User: Which surface of the PDZ domain-containing protein from Panagrolaimus does this minibinder cover?

Target: MTSPSQKPDQSEQLNSDPTKRIVEVELEKNESGFGFNITGGTDEPYIPGHNGIFIARIRPDGVAARDGRLREGDRIISVNDHVLSGKTHNEAVEIFKQATGKVRLLIEQDAETIVLSKSLVHPN

Starting binder: GREELRRLLREIAEKLSERLGVEVKAALSYYDDPRPPPYYIFIKLGERRFYLELTEEEFLRFYEEVMKQ

Computed backbone of the complex, before any changes:
């Protein structure tokens, strides 16, 4: 099996691009779900001015913790083919409840920190 | 109902923020887990390292304690 010739690993220059923090994580949902809580939505924003769905808590004994790629404060962009942008809290919940088996999550890593840093920028 | 819970969440966040001098977020969170209850109240004090996760029953007791002063 040959490796792809060069997915360049991140350099510090490449990792400063917000789009370089978007990853796809596949988890297999079990009896206890994914092992994380979600919060946010257009009707209940977690961060003022930002309506995304964020990972609030990752249970240490669950599927997400064993996988190890997700972090609290990550934003969930989509679940399988369902984009979460513009969803209310309950609409996002229903999308998660209907997802079964192997579930593809599109994740913006460390999104909470990035959103907060943008809102505090004061050029001098 | 849900609107009343949303009001209590705003009130506790404001009260705790005033009392503690830090930003407080209080929000409904959903745990995709068949074990009851799948919904929790997530309360974060300042940065993420200080947070509480409460059932609705625990939250209502906590809310009463906070509002008593």
């Amino acid at each position: 099996m040959t490796s792809p010739s060069q997915k360049p690993d991140q350099s510090e220059q490449l990792n400063s691009d917000p789009t370089k923090r978007i990853v796809e994580v596949e988890l297999e949902k079990n009896e206890s779900g994914f092992g994380f809580n979600i919060t946010g939505g257009t009707d209940e924003p977690y961060i003022p001015g930002h309506n995304g769905i964020f990972i609030a808590r990752i249970r240490p004994d669950g599927v997400a913790a064993r996988d190890g790629r997700l972090r609290e404060g990550d934003r969930i962009i989509s679940v399988n083919d369902h984009v979460l942008s513009g969803k209310t809290h309950n609409e996002a919940v229903e999308i998660f409840k209907q997802a079964t088996g192997k579930v593809r999550l599109l994740i913006e890593q460390d999104a909470e920190t990035i959103v907060l840093s943008k809102s505090l920028v004061h050029p001098n | 109902g849900r609107e009343e819970l949303r009001r209590l969440l705003r009130e506790i966040a404001e009260k705790l923020s005033e009392r503690l001098g830090v930003e407080v977020k209080a929000a409904l969170s959903y745990y995709d887990d068949p074990r009851p209850p799948p919904y929790y109240i997530f309360i974060k004090l300042g940065e993420r390292r200080f947070y509480l996760e409460l059932t609705e029953e625990e939250f209502l007791r906590f809310y009463e304690e906070v509002m008593k002063q």

Advisor: It covers the target's strand from Phe36 to Thr39, the helix bearing Val93 and Lys97, an acidic loop at Asp43 and Glu44, and a basic patch at Arg57 and Arg59. All structures and binding effects here are computed and would need confirming by experiment.

User: Each step changes the binder and is compared with the reference, the best design so far. Would Tyr51His/Glu53Asp be a gain or a loss for binding?

Advisor: A predicted loss. On the binder's third strand, Tyr51 hydrogen-bonds to target Arg57, and Glu53 to target Asn37. Shorter side chains may not reach, but the variant cannot be placed reliably, so its contacts are unknown.

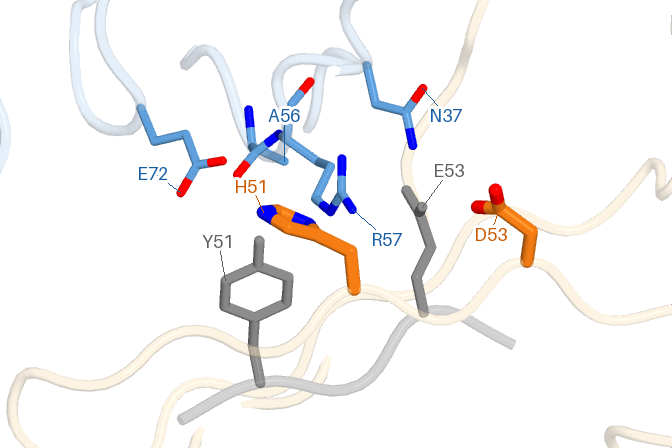
Tyr51His/Glu53Asp overlaid on the reference pose, with old side chains gray, new ones orange, and target residues including Asn37 and Arg57 blue. These views use one predicted model apiece and draw its polar contacts as dashes; the text follows the consensus of the predictions, so the two can differ.

User: What consequence does Arg2Ser/Arg6Leu/Ser29Met have?

Advisor: Predicted binding becomes much weaker. Both arginines, on the binder's first helix, form salt bridges with the target's acidic loop, while binder Ser29 rests against target Asn37. Losing the charges could explain it, though the new pose is uncertain and no change is isolated.

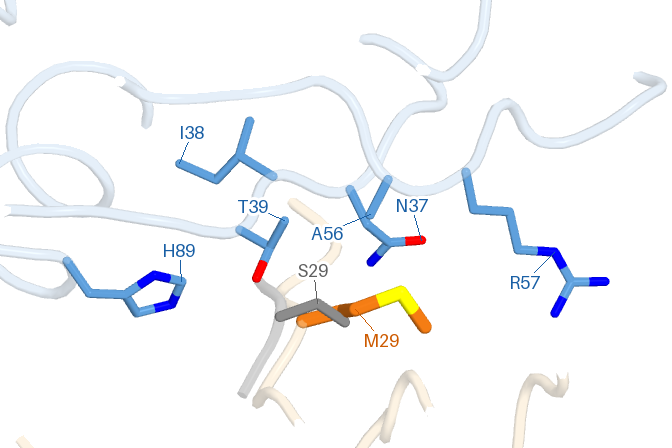
Ser29Met near target Asn37, Ile38 and Thr39.

User: Does Phe42Asp/Tyr51His help or hurt?

Advisor: It hurts badly in the prediction. Phe42, on the binder's second strand, lies against target Tyr46 and Ala56. Replacing it along with Tyr51 may strip away too much aromatic packing, but no dependable pose emerges.

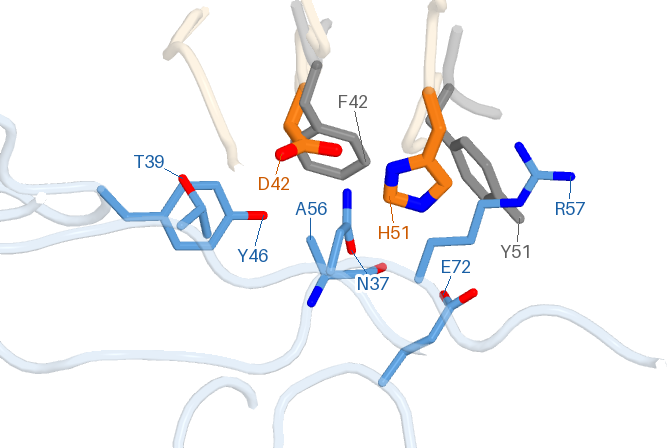
Phe42Asp/Tyr51His near target Tyr46, Ala56 and Arg57.

User: Would Tyr30Ala/Tyr51His be a gain or a loss?

Advisor: A computed loss. The binder's loop residue Tyr30 nestles against target Ile38, Val93 and Lys97. Alanine probably cannot fill that space, although the pose is unresolved and His51 may contribute.

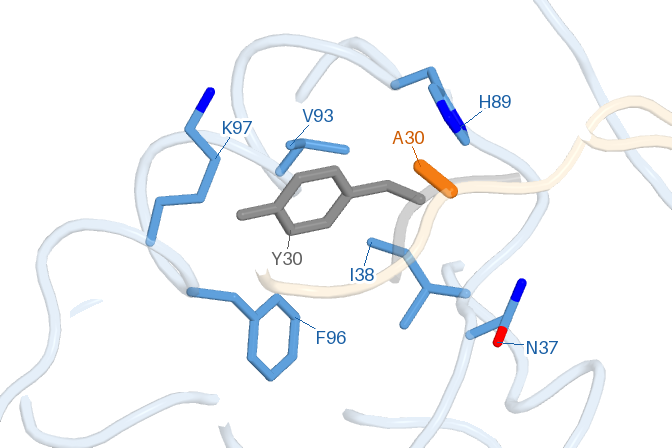
Tyr30Ala near target Ile38, Val93 and Lys97.

User: What does Glu53Lys do to binding?

Advisor: Binding is expected to become far weaker. The glutamate that bonds to target Asn37 gives way to a positive charge near target Arg57. Repulsion is plausible, though there is no reliable pose to show it.

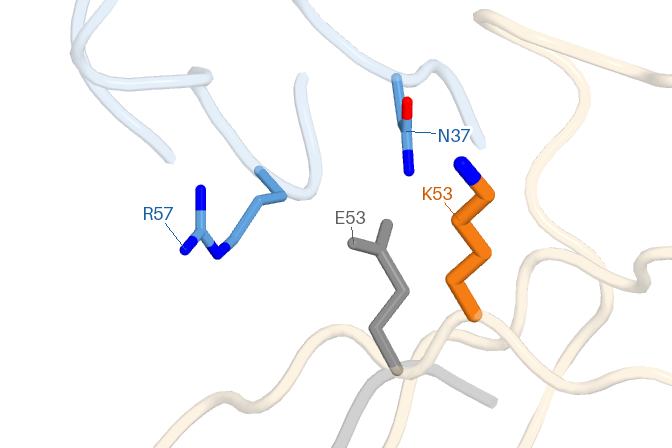
Glu53Lys overlaid on the reference pose beside target Asn37 and Arg57.

User: Does Leu28Phe/Arg35His help or hurt?

Advisor: It is predicted to hurt greatly. Binder Leu28 bonds through its backbone to target Thr39, and binder Arg35 bonds to target Ser32. With the variant's placement uncertain, these contacts do not explain so large a loss.

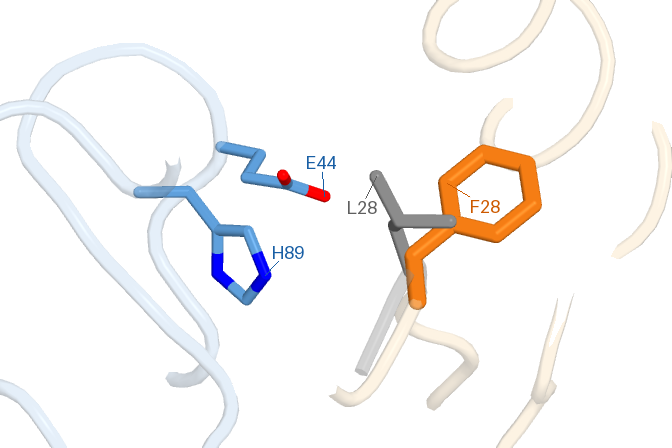
Leu28Phe near target Glu44 and His89.

User: Is Glu23Pro/Tyr31Gly/Phe42Leu a gain or a loss?

Advisor: A modelled loss. Binder Glu23 has no steady partner, but binder Tyr31 leans on target Phe36, Asn37 and Arg59. Removing its ring and that of Phe42 may cost packing; the new contacts are unknown.

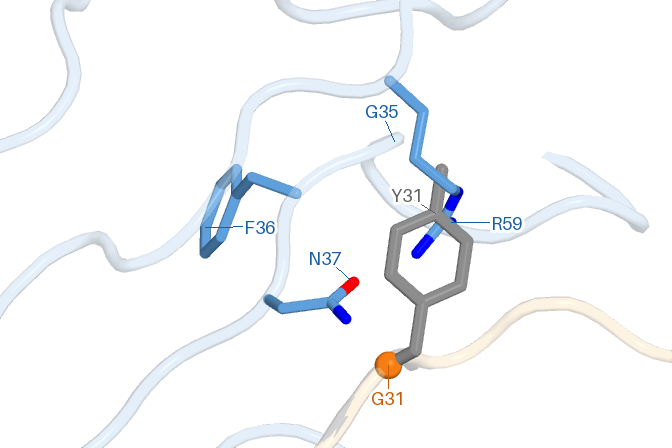
Tyr31Gly near target Phe36, Asn37 and Arg59.

User: What consequence does Tyr51Met have?

Advisor: Computed binding becomes weaker. The pose is unsettled, but methionine lacks the tyrosine's ring and hydroxyl, so it probably makes a poorer partner for target Arg57.

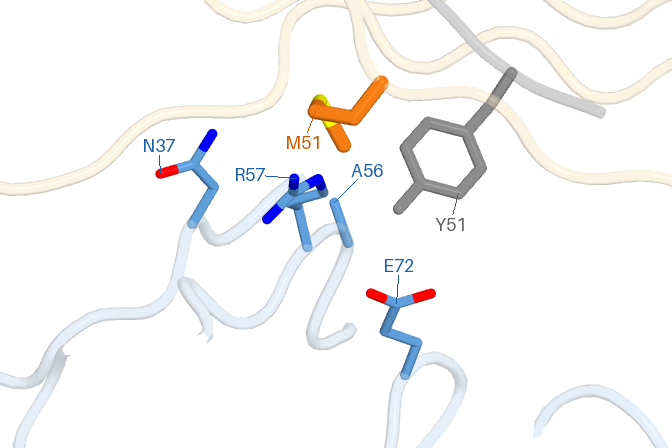
Tyr51Met overlaid on the reference pose near target Arg57 and Glu72.

User: Does Arg6His/Arg35Ser/Glu53Asp help or hurt?

Advisor: It hurts, by prediction. Binder Arg6 pairs with target Asp43 and Glu44, which a mostly neutral histidine would do poorly. The hydrogen bonds to target Ser32 and Asn37 are also at risk, and no trustworthy pose settles the cause.

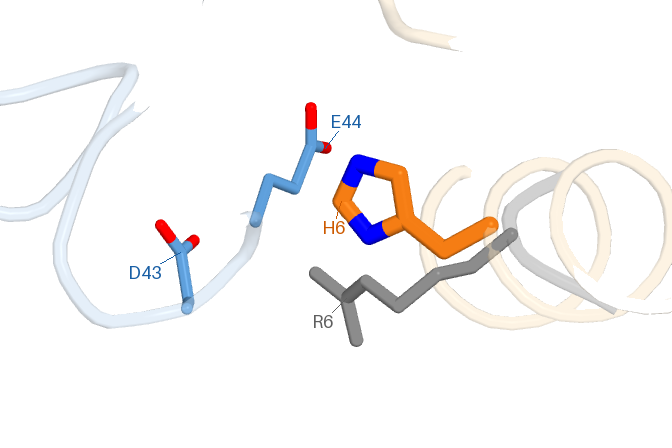
Arg6His beside target Asp43 and Glu44.

User: Would Ser29Gln/Tyr30Asp be a gain or a loss?

Advisor: A large predicted loss. Aspartate puts a charge where the ring meets nonpolar target Ile38 and Val93, and glutamine may crowd target Asn37. Both explanations are tentative, since the variant finds no clear placement.

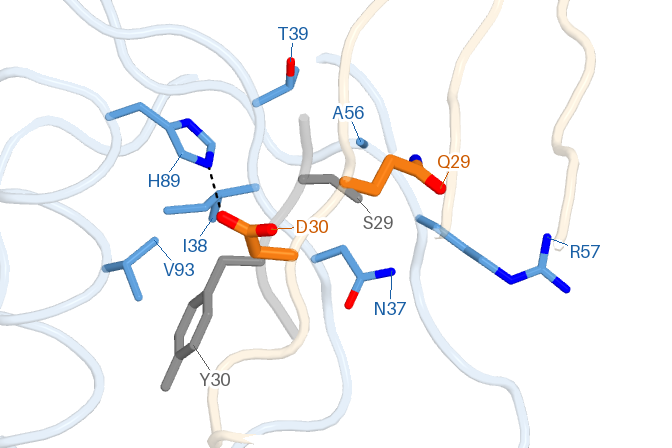
Ser29Gln/Tyr30Asp near target Asn37, Ile38 and Val93.

User: How does Lys25Leu/Tyr31Gly/Tyr40Asn affect binding?

Advisor: Predicted binding becomes much stronger, and this replaces the starting design as the reference. Leu25, on the binder's first strand, keeps the lysine's contact with target Tyr46 and adds target Leu116, plausibly a better hydrophobic match. Binder Gly31 and Asn40 only graze target Asn37.

Elsewhere, binder Arg2 switches its hydrogen bond from target Asn90 to His89, and binder Arg6 loses its bridge to target Asp43. Binder Asp32 trades a bridge with target Lys29 for a bond to the backbone of target Phe34. No single change can take the credit.

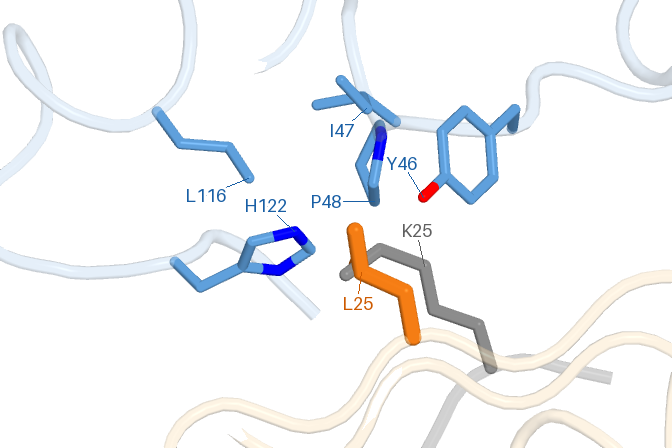
Lys25Leu near target Tyr46, Ile47 and Leu116.

User: Does Glu53Asp alone help or hurt?

Advisor: It helps in the prediction and is carried forward. In this setting, both acids form a salt bridge with target Arg57, so the contacts do not explain the gain. The earlier losses involving Asp53 include other changes and a different reference.

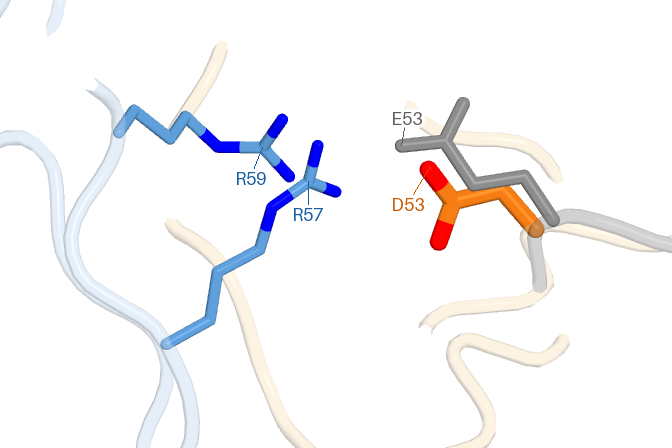
Glu53Asp beside target Arg57 and Arg59.

User: Would Arg6Thr/Ala27Leu/Leu28Ala be a gain or a loss?

Advisor: A large computed loss. Threonine gives up the salt bridge to target Glu44, one possible cause. Binder Leu27 gains packing against target Tyr46 and binder Ala28 keeps the backbone bond to target Thr39, but binder Leu25 loses target Leu116.

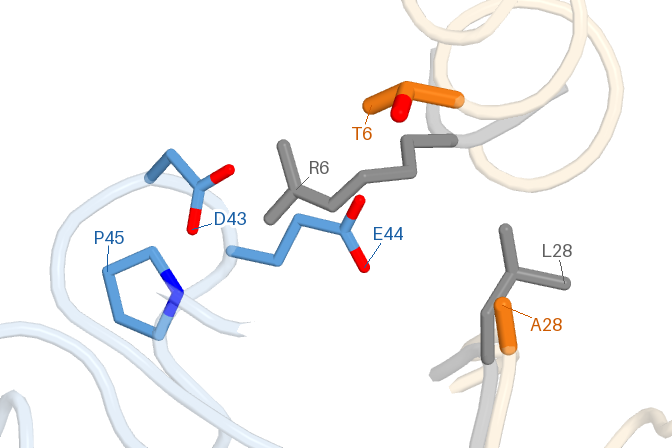
Arg6Thr/Leu28Ala near target Asp43, Glu44 and Pro45.

User: What consequence does Glu23Gly/Lys44Leu/Asp53Glu have?

Advisor: Modelled binding becomes far weaker. Leucine cannot keep binder Lys44's salt bridge to target Glu112, and glycine drops a faint contact with target Leu116. Binder Glu53 undoes a favorable change and pairs with target Arg59 instead of Arg57. Each may contribute.

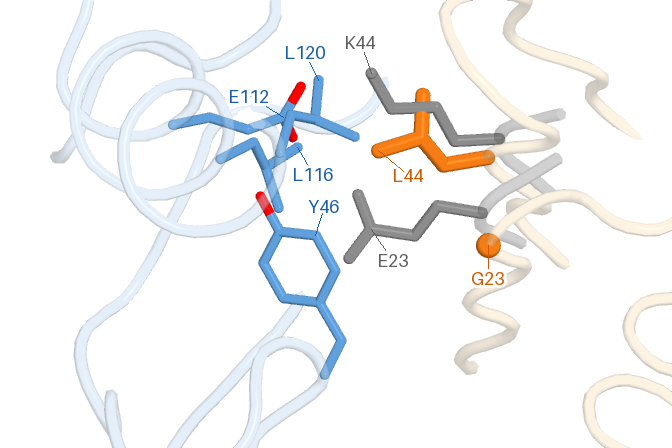
Glu23Gly/Lys44Leu near target Glu112, Leu116 and Leu120.

User: Does Leu25Met/Asp33Arg help or hurt?

Advisor: It is expected to hurt severely. The binder's loop residue Asp33 pairs with target Arg59, so arginine could turn attraction into repulsion. Methionine may also fit less well against target Tyr46 and Leu116. The resulting pose is uncertain.

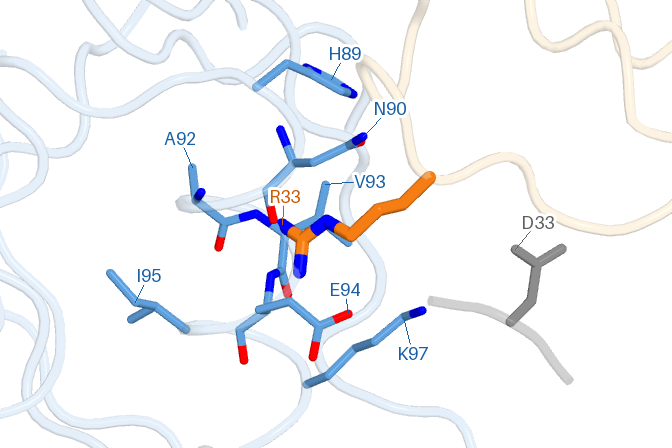
Asp33Arg overlaid on the reference pose, with target Val93, Glu94 and Lys97.

User: Would Phe42Asp/Tyr51His be a gain or a loss on the current reference?

Advisor: A predicted gain, and both changes are kept. Binder Asp42 gives up target Tyr46 but forms a salt bridge with target Arg57. Binder His51 retains the tyrosine's contacts with target Arg57 and Glu72, though not its bond to target Ala56. Binder Leu25 and Ala27 gain packing, while Lys44 loses its bridge.

The same pair is a large predicted loss on the starting design, so the intervening changes presumably create a setting that suits it.

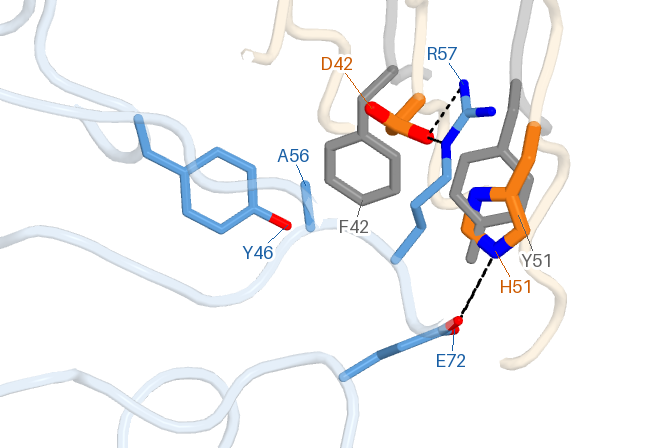
Phe42Asp/Tyr51His near target Tyr46, Arg57 and Glu72.

User: What does Gly31His/Lys44Arg do to binding?

Advisor: Predicted binding becomes weaker. Histidine adds a hydrogen bond to target Arg59, and arginine a salt bridge to target Glu112. Binder Leu25 loses packing with target Ile47, and binder Asp33 with target Arg59, but the contacts do not clearly explain the decline.

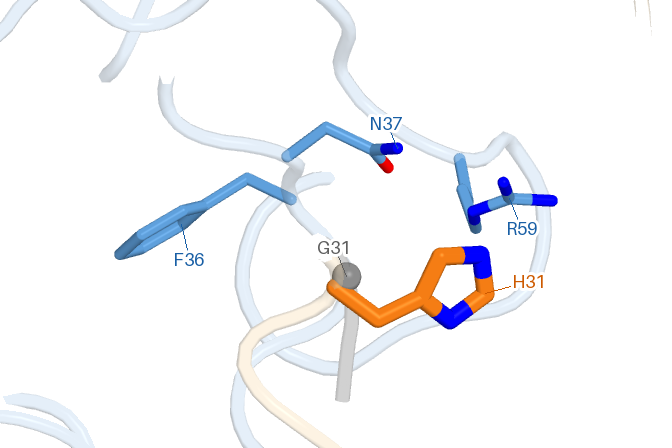
Gly31His near target Phe36, Asn37 and Arg59.

User: Which design is best overall, and what does this target want?

Advisor: The best carries Lys25Leu/Tyr31Gly/Tyr40Asn/Phe42Asp/Tyr51His/Glu53Asp and is predicted to bind far better than the start.

Final binder: GREELRRLLREIAEKLSERLGVEVLAALSYGDDPRPPPYNIDIKLGERRFHLDLTEEEFLRFYEEVMKQ

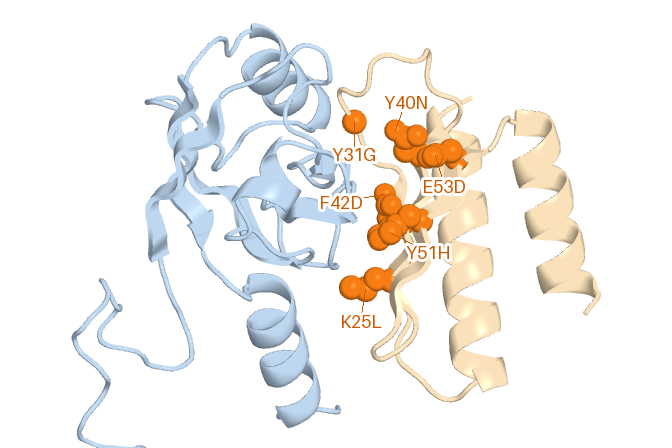
The final complex, with the target pale blue, the binder pale orange, and side chains that differ from the start as orange spheres.

The predictions favor surrounding target Arg57 with aspartates at binder positions 42 and 53 and a polar ring at 51, in a design that already has Leu25, Gly31 and Asn40. They favor leucine at 25 against target Tyr46, Ile47 and Leu116, and tyrosine at 30 against target Ile38, Val93 and Lys97. Binder positions 28 and 30 supply backbone bonds to the target's strand.

The favored design also keeps arginines at 2 and 6 facing target Glu44, aspartate at 33 by target Arg59, and lysine at 44 by target Glu112, though most of these preferences rest on combined changes. The clearest binder substitutions to avoid are lysine at 53 and methionine at 51. Combinations that remove the ring at 30, strip the helix's positive charges or reverse the charge at 33 are also disfavored.